Tuning a minibinder against a Sulfolobaceae hemerythrin

The binder covered a largely helical face of hemerythrin from Sulfolobaceae, where exposed hydrophobic side chains lay among charged ones, bordered by a loop near the target's C-terminus. It was a 77-residue minibinder of two helices joined by a loop. All structures here were modelled, and each effect on binding came from computation rather than experiment.

Target sequence: MYFVTKITQIVNDTTRLLLFEHAVLRIRLPLILKLKDEEKLNEFEKLHDFVVNSHAKVEDIVVFPLVEKKIVDPYSHDHLLIKKYGDGILKDRRMDWIERYIKTVLDHNKGEEEKVFPTLKQEISLEPSIRIIKEFGNEKYYYITGLEVP

Starting binder: MSEEEKKKELERLYKERLKIYKVFKPLHKKVVFKLLEIYEKGEKPELINQLNELYDKVFAKEKEHLKVTDKIEKVEQ

Here is the predicted structure of the unmutated complex.
């Protein structure tokens, strides 16, 4: 199957971590839409924080520098747009924009799986990525990736 | 398919997906705890192998979950 085949072709441990986090986001992001009012915004804030300050940060600092610039540049740009969009949703309490945000993140992640991650041919240590996770916060990371949902 | 048959099929599929999720969630927790162990003890080959075995289980269950989700969407259409 497409996803399993891509996993067995990945040659480094950091990309496997990112694929695990993509699987988490595929489950968690749509569930936000089932929440109401303040619960929806509170959960959105936690997931947006994870997307920007853990997941995308690992990609920007650890992974993307190892990818050919013309391949990675659209995805680096997406991270800036996702940050701006999610920050705007929170600032202006734009709950009506959350569904579009979710589609944007999931489409971006699919693009990385198809166009970026397969180009990585070298070993990448987990240590820098786990350091970023600890800076983000072990409890916050566990809440998101351990699937602590209602 | 009648509306009643559709409703029964959706109930069956939601129950199936919930069973998959109940296996899926503990596997995610094991992945996270293994990542923290690797940070503390280092990237030892046995720990990396254990992490990769957990990933394989997670991704297999995600595939099952996605298949049931696809069936639900087709019935709802």
């Amino acid at each position: 199957m497409y996803f399993v085949t891509k996993i067995t072709q990945i040659v480094n441990d950091t990309t496997r971590l990112l694929l695990f986090e993509h699987a988490v986001l595929r489950i968690r992001l749509p569930l936000i839409l089932k929440l109401k009012d303040e619960e929806k915004l509170n959960e959105f804030e936690k997931l947006h924080d994870f997307v920007v300050n853990s997941h995308a940060k690992v990609e920007d600092i650890v992974v993307f520098p190892l990818v050919e610039k013309k391949i990675v540049d659209p995805y680096s740009h997406d991270h800036l747009l996702i940050k701006k969009y999610g920050d705007g949703i929170l600032k202006d309490r734009r709950m009506d924009w959350i569904e579009r945000y979710i589609k944007t993140v999931l489409d971006h992640n699919k693009g990385e799986e198809e166009k970026v991650f397969p180009t990585l041919k070298q070993e990448i240590s987990l240590e820098p990525s786990i350091r970023i996770i600890k800076e983000f916060g072990n409890e916050k990371y566990y809440y998101i990736t351990g699937l602590e949902v209602p | 398919m009648s509306e009643e048959e559709k409703k029964k099929e959706l109930e069956r599929l939601y129950k199936e997906r919930l069973k998959i999720y109940k296996v899926f969630k503990p596997l995610h927790k094991k992945v996270v705890f293994k990542l923290l162990e690797i940070y503390e003890k280092g990237e030892k080959p046995e720990l990396i192998n254990q992490l990769n075995e957990l990933y394989d289980k997670v991704f297999a269950k995600e595939k099952e979950h996605l298949k049931v989700t696809d069936k639900i969407e087709k019935v709802e259409q």

Each design was made from the incumbent, the best so far, and compared with it. Substitutions always refer to the binder.

L35->I/E62->K was predicted to impair binding severely, leaving no reliable model of the complex. L35, in the first helix, had rested on target L17, while E62, in the second, had formed a salt bridge with target R26. Lysine would put a positive charge beside that arginine, though the branched isoleucine may also have fitted poorly.

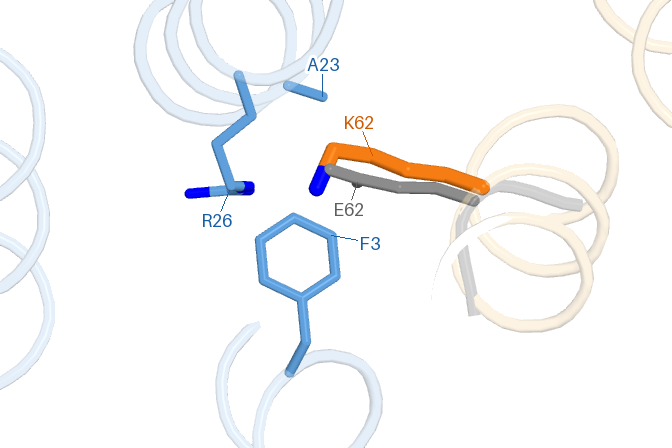
E62->K overlaid on the earlier pose near target A23 and R26, with the old side chain gray, the new one orange and target residues blue. Throughout, dashed lines are the polar contacts of just the one model drawn; the discussion ignores those that don't recur across predictions.

L35->M ranked lower. Methionine kept target L17 and reached Y141, and binder D56 gained a salt bridge to target R16, while binder K63 lost target M1. These contacts did not readily explain the decline.

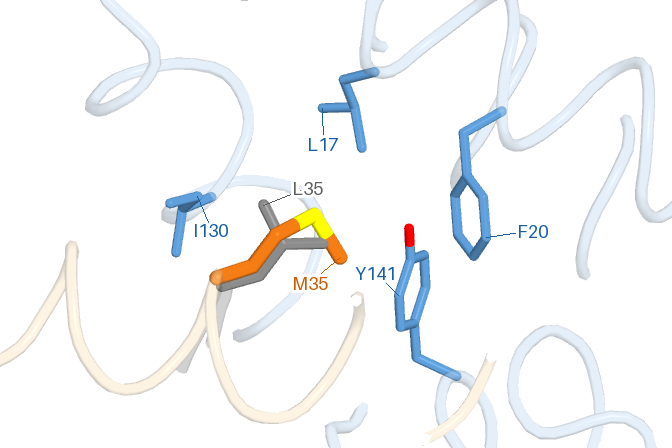
L35->M among target L17, F20, I130 and Y141.

F24->Y was computed to be highly unfavorable, with no dependable placement of the binder. This first-helix phenylalanine had packed against target I27. The added hydroxyl may have been crowded, or buried without a hydrogen-bond partner.

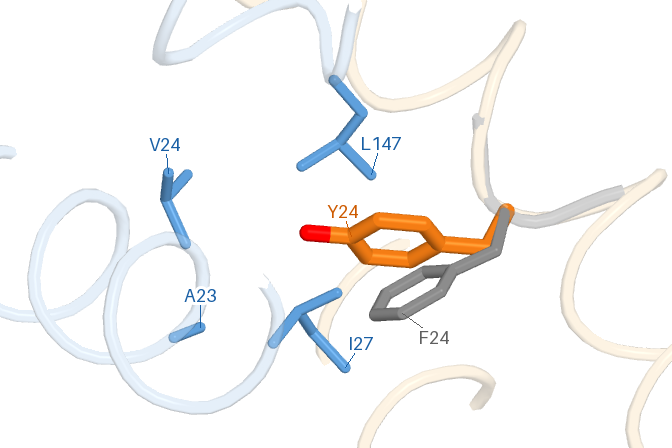
F24->Y overlaid on the earlier pose by target V24, I27 and L147.

F59->Y was predicted to weaken binding sharply, and the binder's position became uncertain. From the second helix, F59 had lain against target I7, L19 and F20, a greasy patch that presumably suited an unsubstituted ring better.

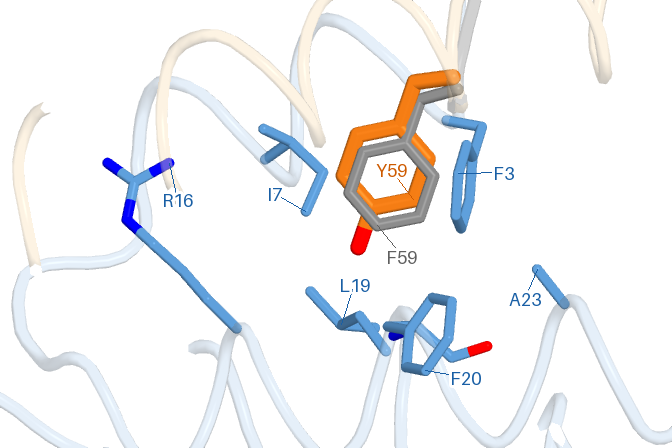
F59->Y overlaid on the earlier pose near target I7, L19 and F20.

Y21->M/V31->D ranked far lower and yielded no trustworthy complex. In the first helix, Y21 had packed on target L147 and hydrogen-bonded to its backbone, and V31 had touched target F20. Losing that hydroxyl or pressing a charge against F20 could each have been costly.

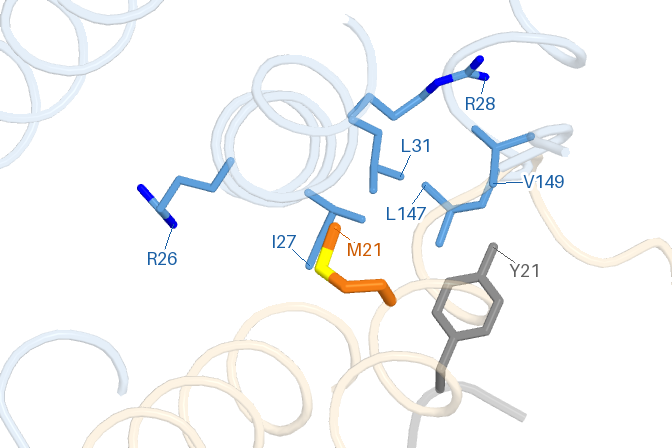
Y21->M overlaid on the earlier pose near target I27, L147 and V149.

H65->Y was predicted to improve binding, and this design became the incumbent. Both residues met target I27 from the second helix, but tyrosine's larger, less polar ring probably covered the isoleucine better.

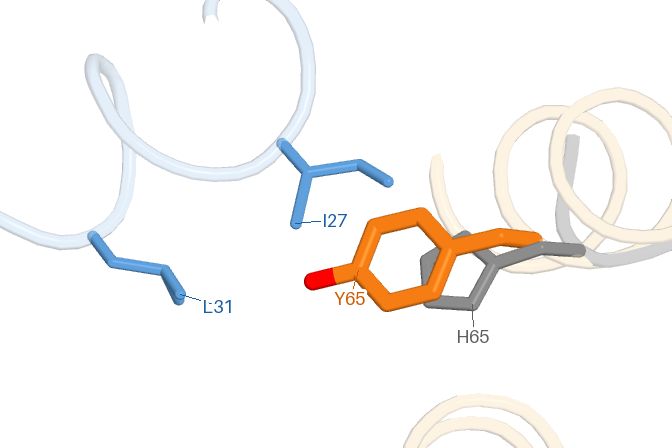
H65->Y beside target I27 and L31.

R17->N left the ranking essentially unchanged and was not kept. This first-helix arginine had started near the like-charged target K34, but it had no persistent partner in the incumbent, and neither did asparagine.

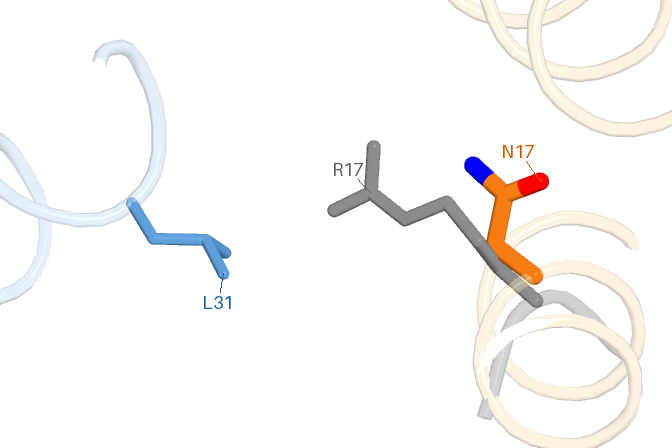
R17->N with target L31.

K25->L/F59->M was predicted to be harmful. Leucine preserved the first helix's packing on target L147 but gave up lysine's salt bridge to target E148. Methionine only grazed target L19, A23 and R26, where phenylalanine had sat against L19 and F20. Either loss could account for the result.

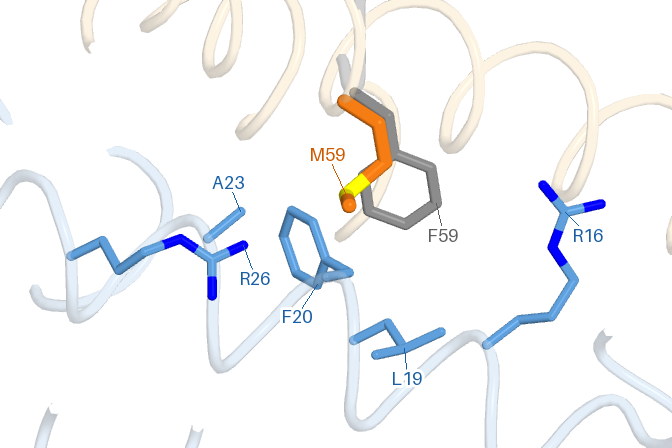
F59->M near target L19, F20, A23 and R26.

For E43->F, the computed effect was strongly unfavorable, and no convincing pose emerged. From the binder's loop, E43 had hydrogen-bonded to target S125 and the backbone of L126 and E127. Phenylalanine could not replace those bonds, which apparently outweighed any repulsion between the glutamate and nearby target D13.

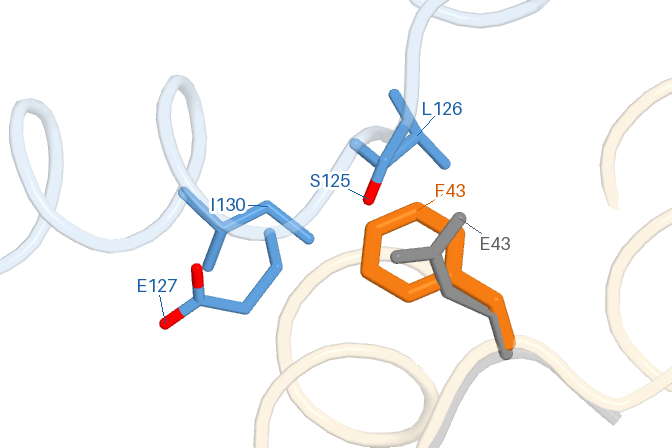
E43->F overlaid on the earlier pose at target S125, L126 and E127.

V32->F/Y55->F was predicted to strengthen binding, and both substitutions were carried forward. In the first helix, F32 kept target Y141 and Y142 and exchanged T145 for N138. In the second, F55 added target L17 to its contacts with R16 and F20. Binder N52 gained a hydrogen bond to target D13, while K29 lost a salt bridge to target E148 and F33 left target Y142. Better hydrophobic packing was a plausible cause, though neither substitution was tested alone.

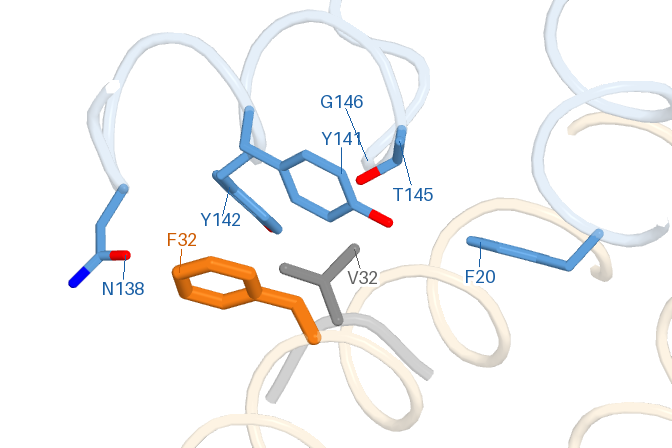
V32->F near target N138, Y141, Y142 and T145.

I38->Y/L51->Y ranked much lower, with no well-defined binding mode. I38 had packed on target I130 from the first helix, and L51 had just brushed target L126 from the second. There may have been too little room for one or both rings.

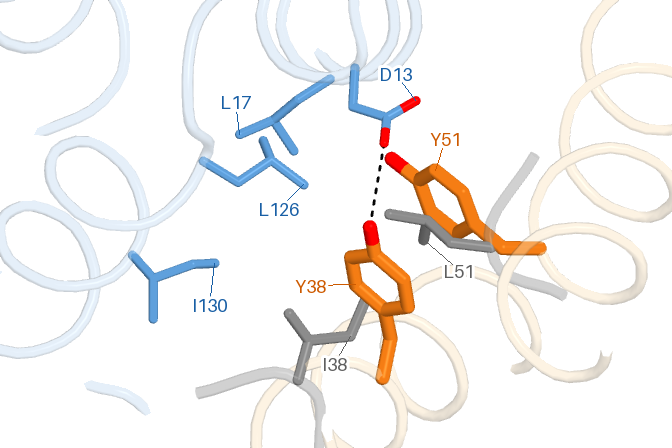
I38->Y/L51->Y near target D13, L17, L126 and I130.

E43->L/D56->K was predicted to be very harmful, and the model could not settle on a pose. Leucine, like phenylalanine before it, removed the loop's side-chain hydrogen bonds around target S125. In the second helix, lysine replaced D56's salt bridge to target R16 with a likely repulsion.

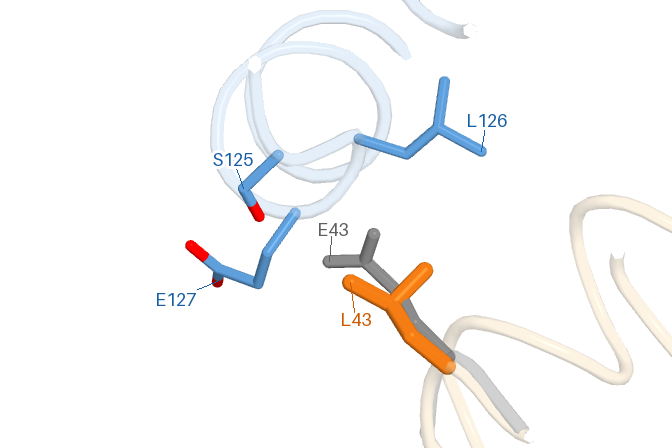
E43->L overlaid on the earlier pose at target S125, L126 and E127.

Y14->Q/F59->Y was computed to be unfavorable. In the first helix, glutamine lost Y14's light touch on target K34. This time Y59 could be modelled, packing on target I7 and L19 and hydrogen-bonding to the backbone of R16 and F20. However, packing on F20 disappeared, as did binder N52's hydrogen bonds to target D13 and R16. The hydroxyl may have found partners at the expense of better contacts.

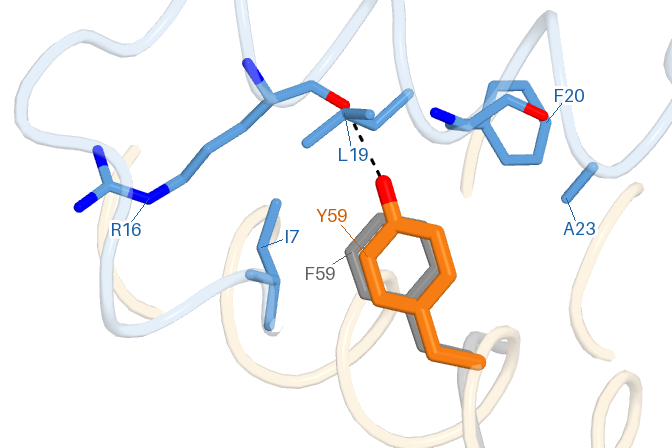
F59->Y among target I7, R16, L19 and F20.

With V31->I/F55->W, binding was predicted to improve, making this the new incumbent. Isoleucine stayed on target F20 with an extra carbon. Tryptophan retained target R16, L17 and F20 and extended to D13, while binder Y39 picked up target R131. The larger side chains probably filled the space around F20 more fully, though their shares could not be separated.

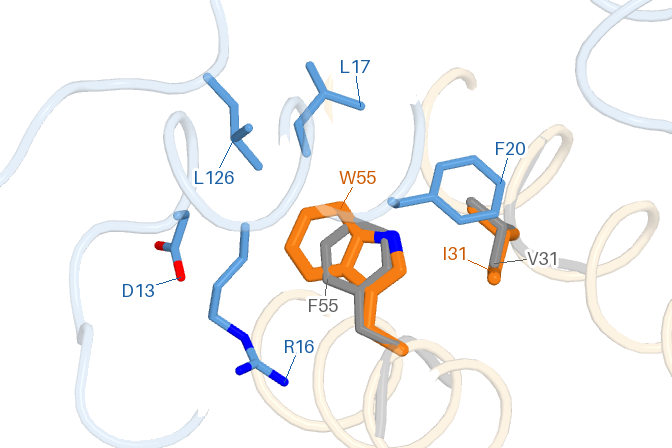
V31->I/F55->W around target D13, R16, L17 and F20.

L35->Y/Y65->V was predicted to impair binding greatly. Tyrosine left target L17, hydrogen-bonded to D13 and packed along L126, S129, I130 and I133. Valine still met target I27 and added R26. The binder shifted, gaining some contacts but losing Y21's hold on target L147 and Y14's hydrogen bond to target K34. Extra bulk at 35 may have displaced it, although the ring at 65 was also gone.

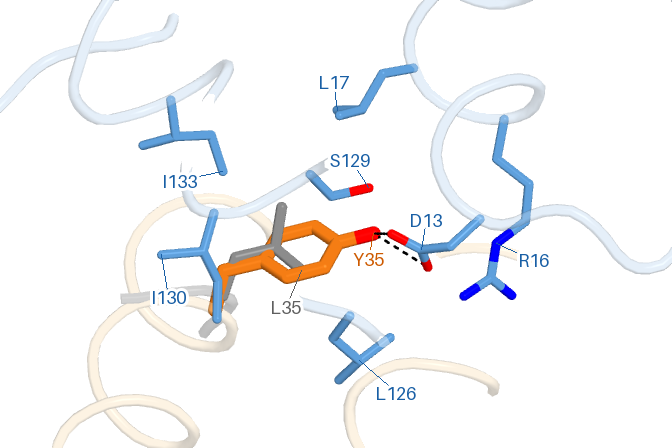
L35->Y near target D13, L17, L126 and I130, with the old binder overlaid on the new pose.

F59->M/E62->D ranked far below the incumbent. Methionine held target L19 but again lacked F20, while the shorter aspartate kept both target A23 and the salt bridge to R26. Hydrogen bonds from binder Y14 to target K34 and from the N52 backbone to target R16 vanished, though H28 and W55 gained packing. The missing ring was a likely contributor, but the contacts did not fully explain so large a drop.

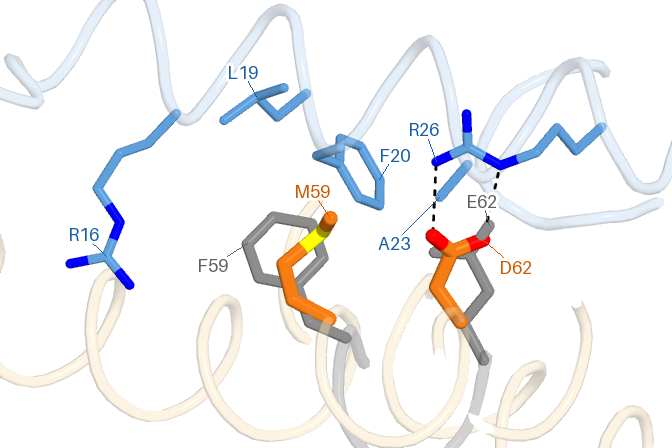
F59->M/E62->D near target L19, F20, A23 and R26.

K67->R was predicted to be harmless but no help, so the incumbent stood. Neither side chain at this second-helix position made lasting contact with the target.

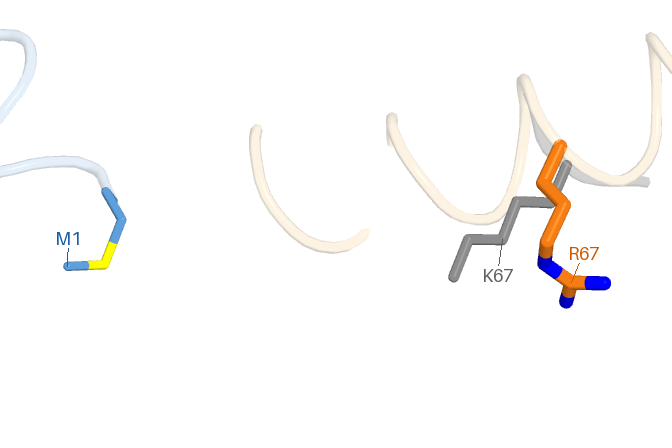
K67->R with target M1.

The best design overall carried V31->I/V32->F/Y55->W/H65->Y. It ranked far above the start, and its interface was predicted with confidence.

Final binder: MSEEEKKKELERLYKERLKIYKVFKPLHKKIFFKLLEIYEKGEKPELINQLNELWDKVFAKEKEYLKVTDKIEKVEQ

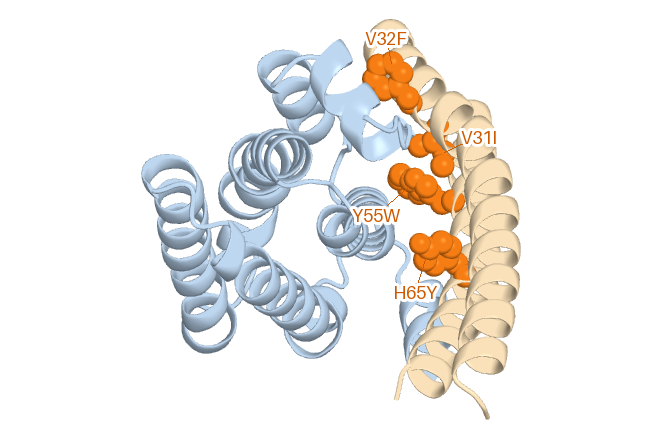
The final complex, with the target pale blue, the binder pale orange and the substituted side chains as orange spheres.

The predictions favored close hydrophobic packing around target L17, L19 and F20, supplied by binder I31, L35, W55 and F59. Larger side chains at 31, 32 and 55 came in favorable pairs of substitutions, with F32 lying against target Y141 and Y142. Position 35 did best as leucine, and 59 as phenylalanine. At target I27, the preferred partners were phenylalanine at binder 24 and tyrosine at 65.

Around this core, the predictions favored keeping binder E43 for target S125 and the adjoining backbone. With less certainty, since they were changed only in pairs, they also favored Y21 at target L147, K25 opposite target E148, and acidic D56 and E62 facing target R16 and R26. Binder positions 17 and 67 were indifferent to the changes tried. The things to avoid were hydroxyls on the rings at 24 and 59, hydrophobic replacements at 43 and, more tentatively, tyrosines at 35, 38 and 51, a charge against target F20, and lysines facing the target's arginines.